Substitutions in a minibinder against a DsrE/DsrF-like protein

The target is a DsrE/DsrF-like family protein from the Terrabacteria group.

Target sequence: MAKIAFWITAGPDQPLKALSGLRLAQRLRTTRDQKDVQVYLFGPGVGLTTDSNPQIQEVLKDLREAAVPVHACPANVKQLGLDEAAVLATGVALRPAGEVLLELVDQGYQVVGV

Starting binder sequence: SSFFENFIDKFTDAALDLFEEFAKNGSISTTTTPSTFYNLLVDIAEKASKEGISEEEIEELMSQAIDFIMDLFRALS

Here is the predicted structure of the unmutated complex.
């Protein structure tokens, strides 16, 4: 079974691109039974966590309910001036980008940049 | 809005088929699949125009859609 990681740098200023990537990840898990799907939010993509757009918040909730791991870069949380507690409250875990990237490569994930 | 949600639904439908092809073959076809996305883009632009979405906003939406498609092909082909 393929292992797919979505590396999302599209932020709230590109909502169609960001939503397409997030919804695709969710639908791969829920409609195609892809068990090894995860999402990593990097750079501007970290801003999706706390953005007020209800469609973004809905898909993040759907990912959480589908048990798709969603992680975000803690350095970018600080760089974007986001409230870390608010980020964590969304169910997103914070993990350094370098650690996650090396793990994905080691585990044989196909990385899809969005 | 229902327009935006319908667009995302149609896009992810086409993308799911692309991932299924990748999972089966280890790669994707670059001949038939691009025309599927092109037809979706044309259809969505026409519908957005009929719903009164501004030309500037349509151009921005199309740019994001094309970037997403190119990202998928870059990753999977």
């Amino acid at each position: 079974m393929a292992k797919i990681a979505f590396w999302i740098t599209a932020g709230p200023d590109q909502p169609l691109k960001a939503l397409s990537g997030l919804r695709l990840a969710q639908r791969l898990r829920t409609t195609r039974d892809q068990k090894d799907v995860q999402v990593y939010l990097f750079g501007p993509g970290v801003g999706l966590t706390t953005d007020s757009n209800p469609q973004i918040q809905e898909v993040l909730k759907d990912l959480r309910e589908a048990a798709v791991p969603v992680h975000a870069c803690p350095a970018n949380v600080k760089q974007l001036g986001l409230d870390e507690a608010a980020v964590l409250a969304t169910g997103v875990a914070l993990r350094p980008a370098g650690e996650v990237l090396l793990e994905l490569v080691d585990q044989g994930y196909q990385v899809v940049g969005v | 809005s229902s327009f935006f949600e319908n667009f995302i639904d149609k896009f992810t439908d086409a993308a799911l088929d692309l991932f299924e092809e990748f999972a089966k073959n280890g790669s994707i076809s670059t001949t038939t699949t691009p025309s599927t996305f092109y037809n979706l883009l044309v259809d969505i632009a026409e519908k957005a125009s009929k719903e009164g979405i501004s030309e500037e906003e349509i151009e921005e939406l199309m740019s994001q859609a094309i970037d997403f498609i190119m990202d998928l092909f870059r990753a999977l082909s």

Nothing here is measured in a lab: every structure and every effect is a computed prediction.

Once F7M, E20M and D67S are introduced in the first trial, the design is predicted to become a tighter binder, and it becomes the incumbent. In binder helix 1, M7 touches target L16 as F7 did, while M20 trades a salt bridge with target R32 for contact through an uncharged side chain. In helix 3, S67 gains a hydrogen bond to target K17, which D67 only rested against. The three substitutions arrive together, so none can take the credit alone.

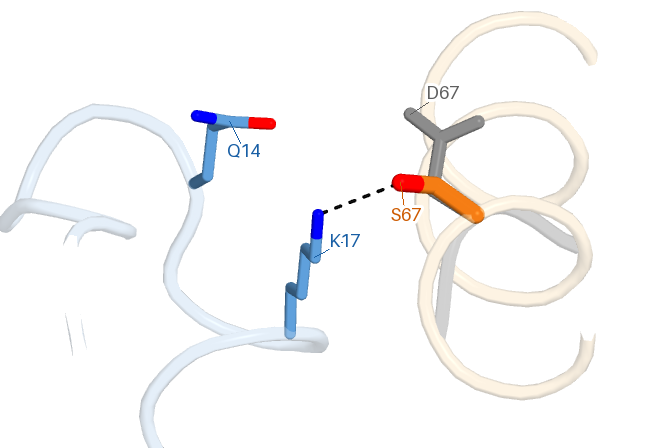
D67S near target Q14 and K17, with the old side chain gray, the new one orange and target residues blue. Each close-up shows one of several predicted models, with close polar atoms joined by dashes; a bond that most other predictions lack is treated as absent in the text.

In the A65E variant, the modelled bond with the target is about as strong as in the incumbent, which stays. Binder A65, in helix 3, only grazes target L16, whereas glutamate reaches target S20 and forms a hydrogen bond. Meanwhile binder F4 loses its hold on target P15, L19 and Q55, so gains and losses may cancel.

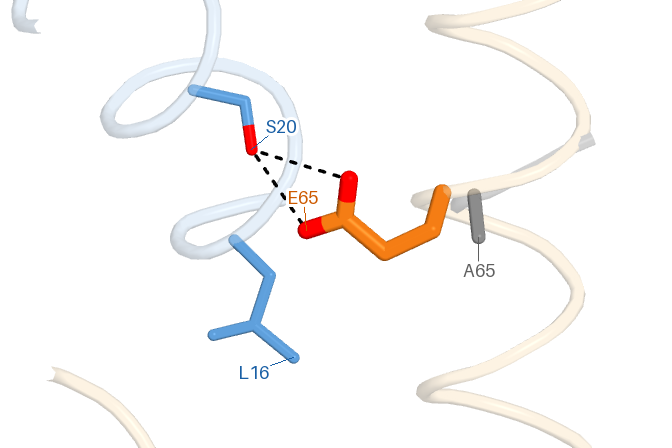
A65E with target L16 and S20.

The model estimates that L72F diminishes binding. Binder L72, in helix 3, lies just within reach of target L24 and V112. Phenylalanine settles against L24, but binder I8 loses contact with target L16. The rigid ring may nudge the helices out of their preferred fit.

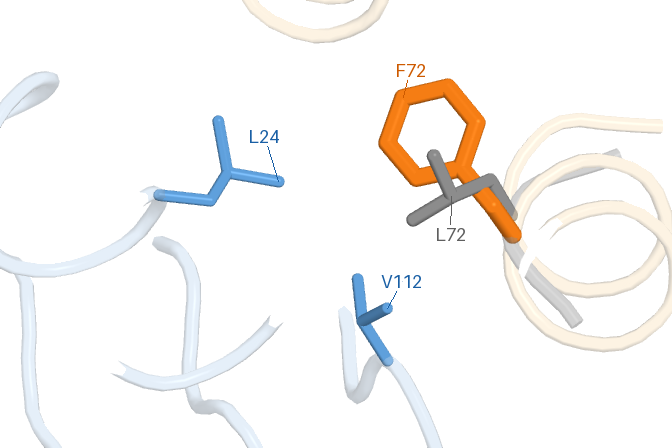
L72F with target L24 and V112.

With E5N introduced, the design is predicted to be neither an appreciably tighter nor a weaker binder, and the incumbent stands. Near the start of helix 1, asparagine turns a marginal contact with target Q55 into a hydrogen bond. Such a bond at the interface's edge competes with water, which may explain its lack of effect.

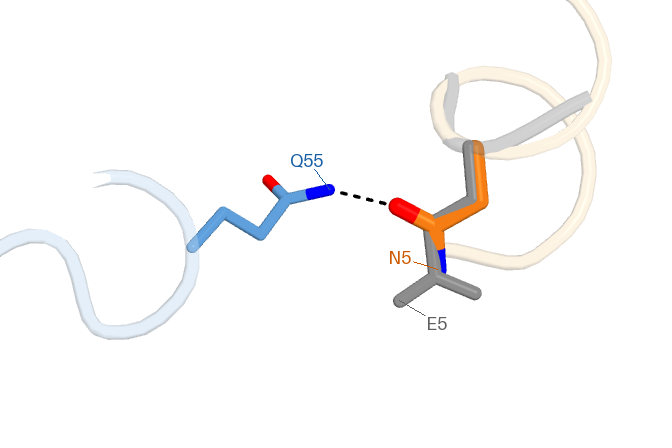
E5N with target Q55.

In the L16A variant, the computed bond with the target is stronger, and this design takes over as the incumbent. The binder's L16, in helix 1, lies against target L24, R27, L28 and R32, and alanine keeps only R32. However, binder T12 now reaches target S20, and binder D13 gains a backbone hydrogen bond with R32. A smaller side chain probably lets the helix sit more snugly, even though it touches less itself.

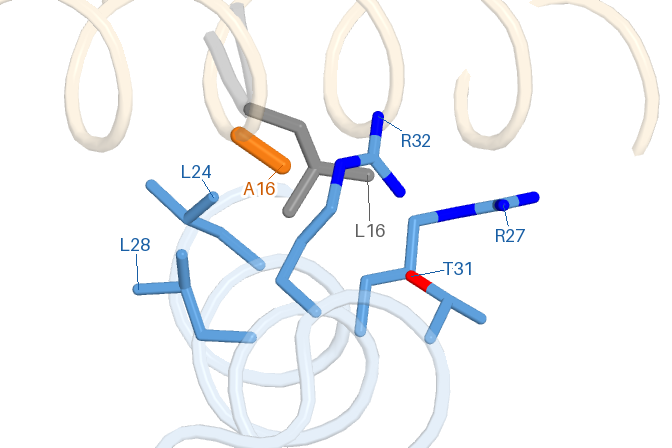
L16A with target L24, R27, L28, T31 and R32.

The model estimates that T12D greatly diminishes binding. Binder T12 sits amid target S20, R23 and L24 and hydrogen-bonds to R27. Aspartate keeps these neighbors but exchanges that bond for one to the L24 backbone, and forms no salt bridge with either arginine. Burying a charge beside a leucine is likely to cost more than the nearby positive charges repay.

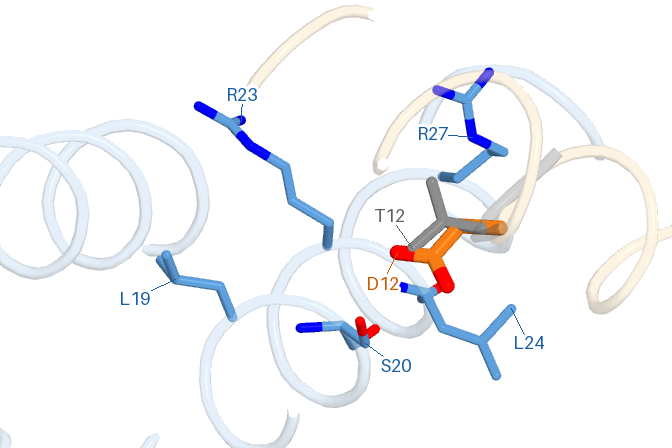
T12D with target L19, S20, R23, L24 and R27.

Once F68P is introduced, the design is predicted to become a much weaker binder. Binder F68 rests on target S20 and V114, and proline touches these as well as K17 and G21. But proline lacks the backbone NH that a helix needs and may distort helix 3. Consistent with a shifted fit, binder F19 loses its hydrophobic contacts with target L24 and V112.

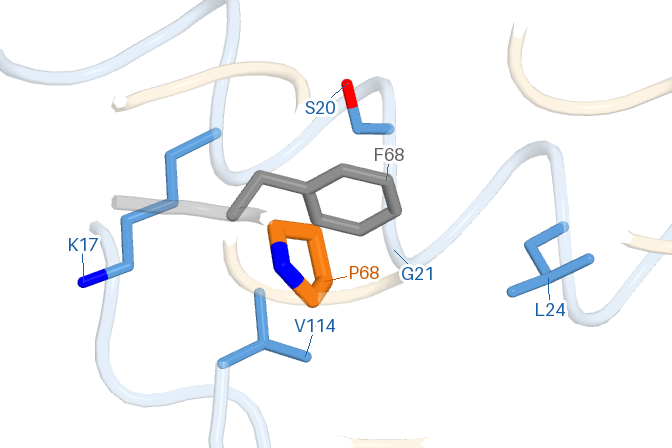
F68P with target K17, S20, G21, L24 and V114.

In the A16V variant, the predicted bond with the target is weaker than in the incumbent. Valine adds contacts with target L24 and L28, but binder D13 loses both its salt bridge and its backbone hydrogen bond with target R32. Like leucine before it, valine seems to prop the helix away from its best position.

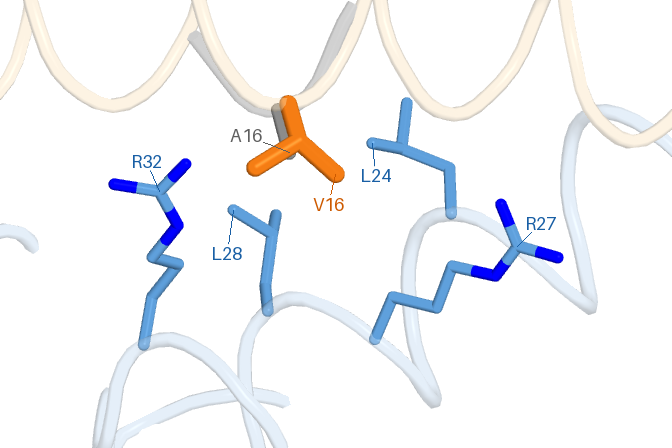
A16V with target L24, R27, L28 and R32.

The model estimates that A15I, A16K and L72Q together sharply diminish binding. The variant cannot be placed reliably on the target, so its contacts are unknown. In the incumbent, binder A15 meets target L24, A16 meets target R32, and L72 skims the hydrophobic surface around L24. Crowding, a lysine beside an arginine, and added polarity are all plausible causes, which this trial cannot separate.

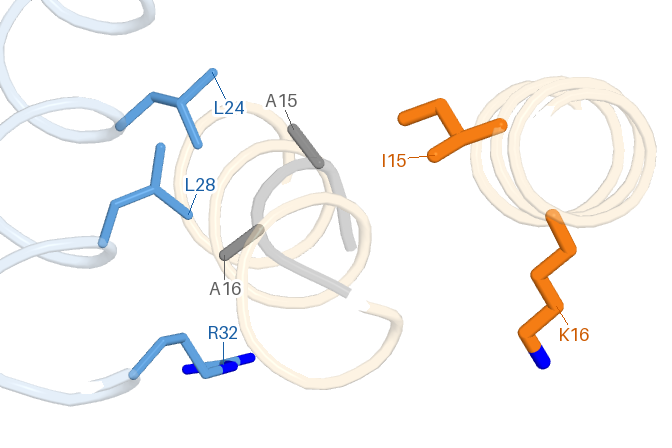
A16K and A15I, laid onto the earlier design's pose, with target L24, L28 and R32.

With I8T, D9Q and F68M introduced, the design is expected to become a far weaker binder, again without a trustworthy placement. In the incumbent, binder I8 covers target L16, L19 and R23, D9 forms a salt bridge with target R27, and F68 lies over target S20 and V114. The substitutions remove hydrophobic bulk, a charge and an aromatic ring at once, and their shares of the loss are unknown.

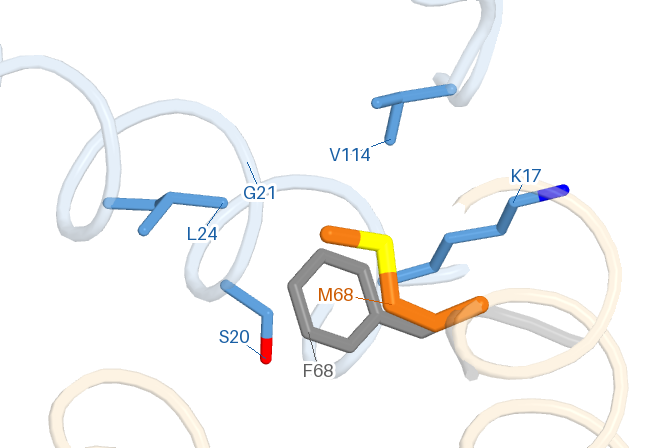
F68M with target K17, S20, G21, L24 and V114.

In the L61K, Q64N and D71K variant, the computed bond with the target is far weaker, and no dependable arrangement emerges. All three positions are in binder helix 3. L61 touches target L16, Q64 hydrogen-bonds to the backbone of target L16 and K17, and D71 forms a salt bridge with K17. Asparagine may be too short for those bonds, and the lysines bring positive charge toward a leucine and another lysine, but no single cause is isolated.

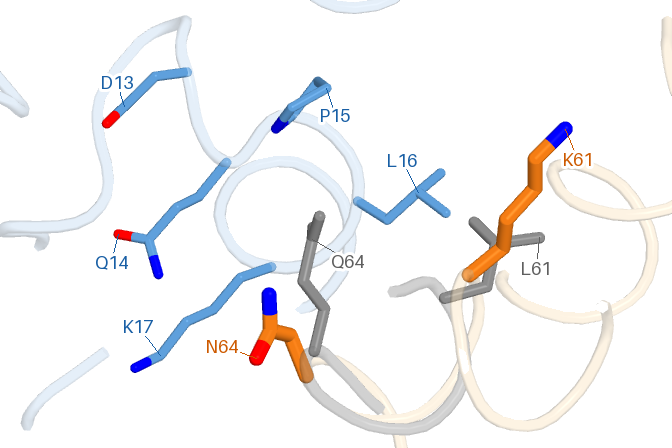
Q64N and L61K with target D13, Q14, P15, L16 and K17.

The model estimates that I8L leaves binding essentially unchanged, so the incumbent remains. Leucine keeps the contacts with target L19 and R23 and exchanges target L16 for S20. This part of helix 1 appears to accept either shape of a similarly sized hydrophobic side chain.

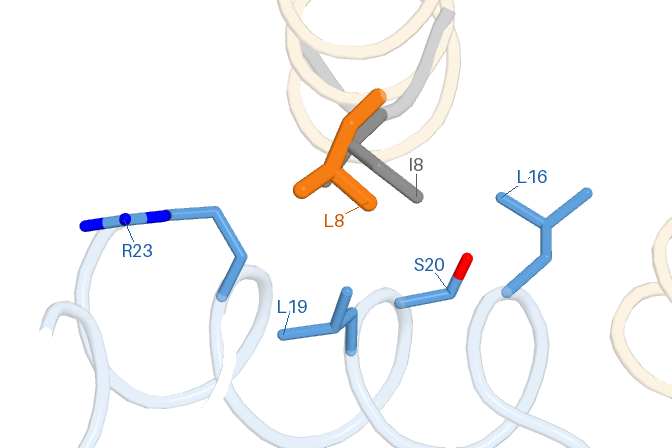
I8L with target L16, L19, S20 and R23.

Once M20W is introduced, the design is predicted to become a much weaker binder. Binder M20 lies along target R32 and Q34, whereas tryptophan finds no lasting contact with the target. A flexible chain can probably follow this surface in a way that a broad, rigid ring cannot.

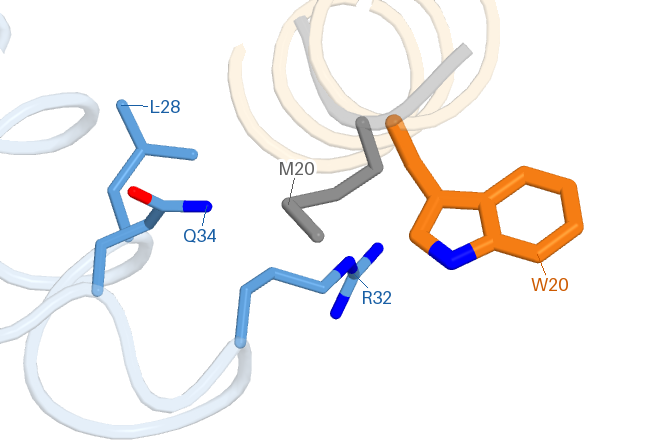
M20W with target L28, R32 and Q34.

In the A15T variant, the modelled bond with the target is weaker than in the incumbent. Both side chains touch target L24, and binder F68 and L72 even gain contacts, so the contacts do not explain the loss. Threonine's hydroxyl may be unwelcome beside a leucine, and its branched shape suits a helix less well than alanine.

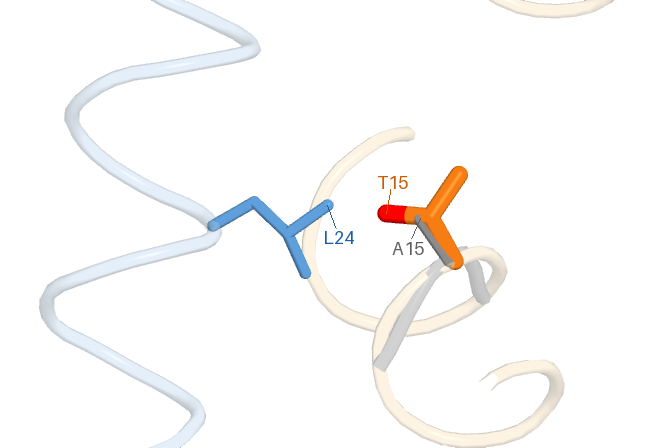
A15T with target L24.

The model estimates that D9H makes no real difference to binding, and it is not carried forward. Histidine replaces the salt bridge to target R27 with a hydrogen bond and still lies against that arginine. A polar partner seems sufficient here, with or without negative charge.

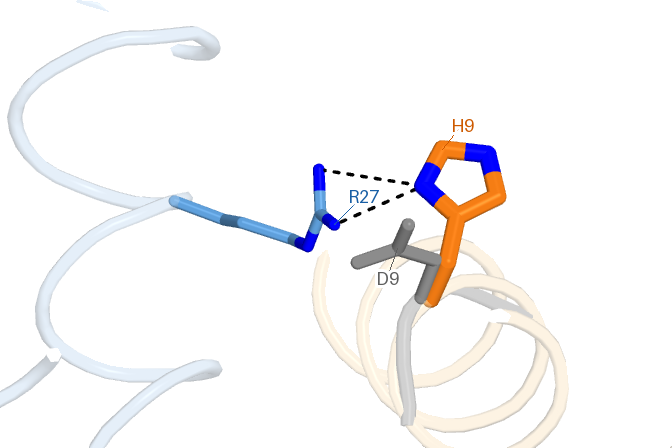
D9H with target R27.

Once M7F is introduced, the design is predicted to become a tighter binder, and it is the new incumbent. The restored phenylalanine touches target L16, as methionine did. Elsewhere, binder F11 gains target S20 and binder F68 gains target K17 and G21, so the ring may help seat both helices. This suggests that the first trial's gain came from E20M, D67S or both, although L16A has since changed the background.

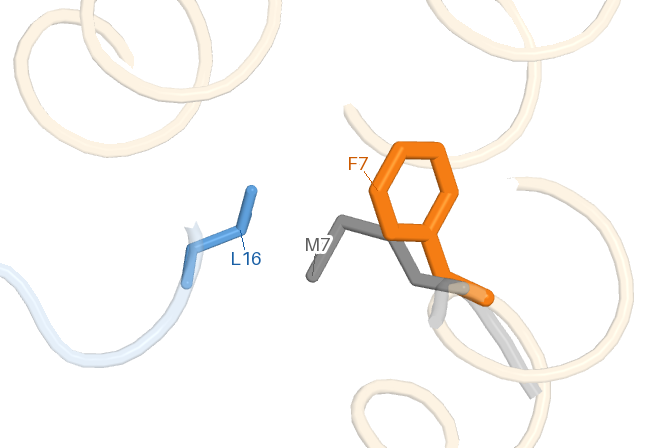
M7F with target L16.

In the A23V, L61Y and D71S variant, the predicted bond with the target is weaker than in the incumbent. Binder V23 makes fuller contact with target A2, and Y61 keeps the contact with target L16. S71 hydrogen-bonds to the backbone of target G113 but gives up the salt bridge to target K17, which binder F68 also stops touching. Losing this grip on K17 is a plausible cause, though the trial does not isolate it.

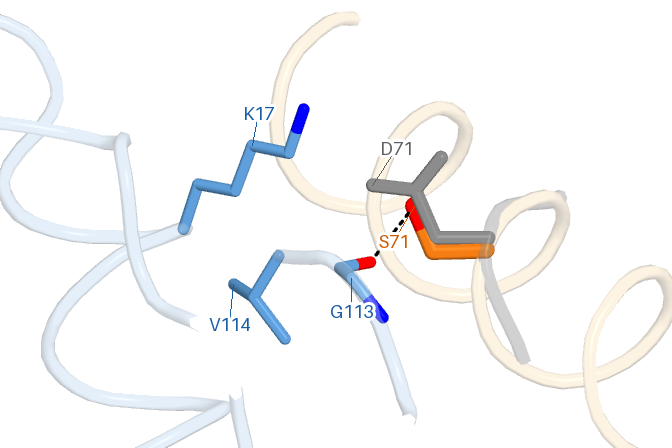
D71S with target K17, G113 and V114.

The best design overall is the incumbent produced by M7F. It differs from the start by L16A, E20M and D67S, and is predicted to bind far better, with a confidently modelled interface.

Final binder sequence: SSFFENFIDKFTDAAADLFMEFAKNGSISTTTTPSTFYNLLVDIAEKASKEGISEEEIEELMSQAISFIMDLFRALS

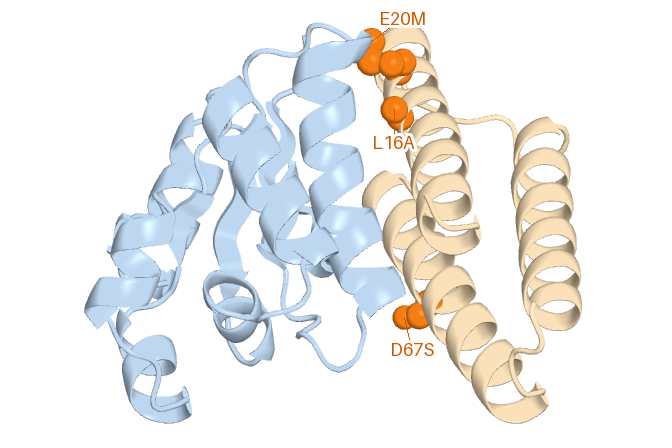
The final complex, with the target pale blue, the binder pale orange and side chains that differ from the start as orange spheres.

The predictions favor a binder that lays helices 1 and 3 closely over the target helix containing L16, S20 and L24. Hydrophobic binder residues F4, F7 and L61 gather around target L16, with phenylalanine preferred to methionine at 7, while position 8 takes isoleucine or leucine. Binder F68 spans target K17 to L24 and reaches V114. Binder F19, never varied, covers target I4, F6, L24, L28 and V112. The middle of helix 1 does best with small, uncharged side chains: threonine at 12 and alanine at 15 and 16.

Around this core, the favored design gives the target's positive residues polar partners. Binder D9 meets R27, although histidine serves about as well, D13 and D17 pair with R32, and S67 and D71 hold K17. Binder Q64 bonds to the target backbone, and flexible M20 follows target R32 and Q34.

The predictions argue against aspartate at binder position 12, anything larger than alanine among the residues tried at 15 or 16, bulky rings at 20 or 72, and proline at 68. New hydrogen bonds from positions 5 and 65 bring no clear predicted gain. What this target appears to reward is a close fit of the two helices, more than extra contacts from any one side chain.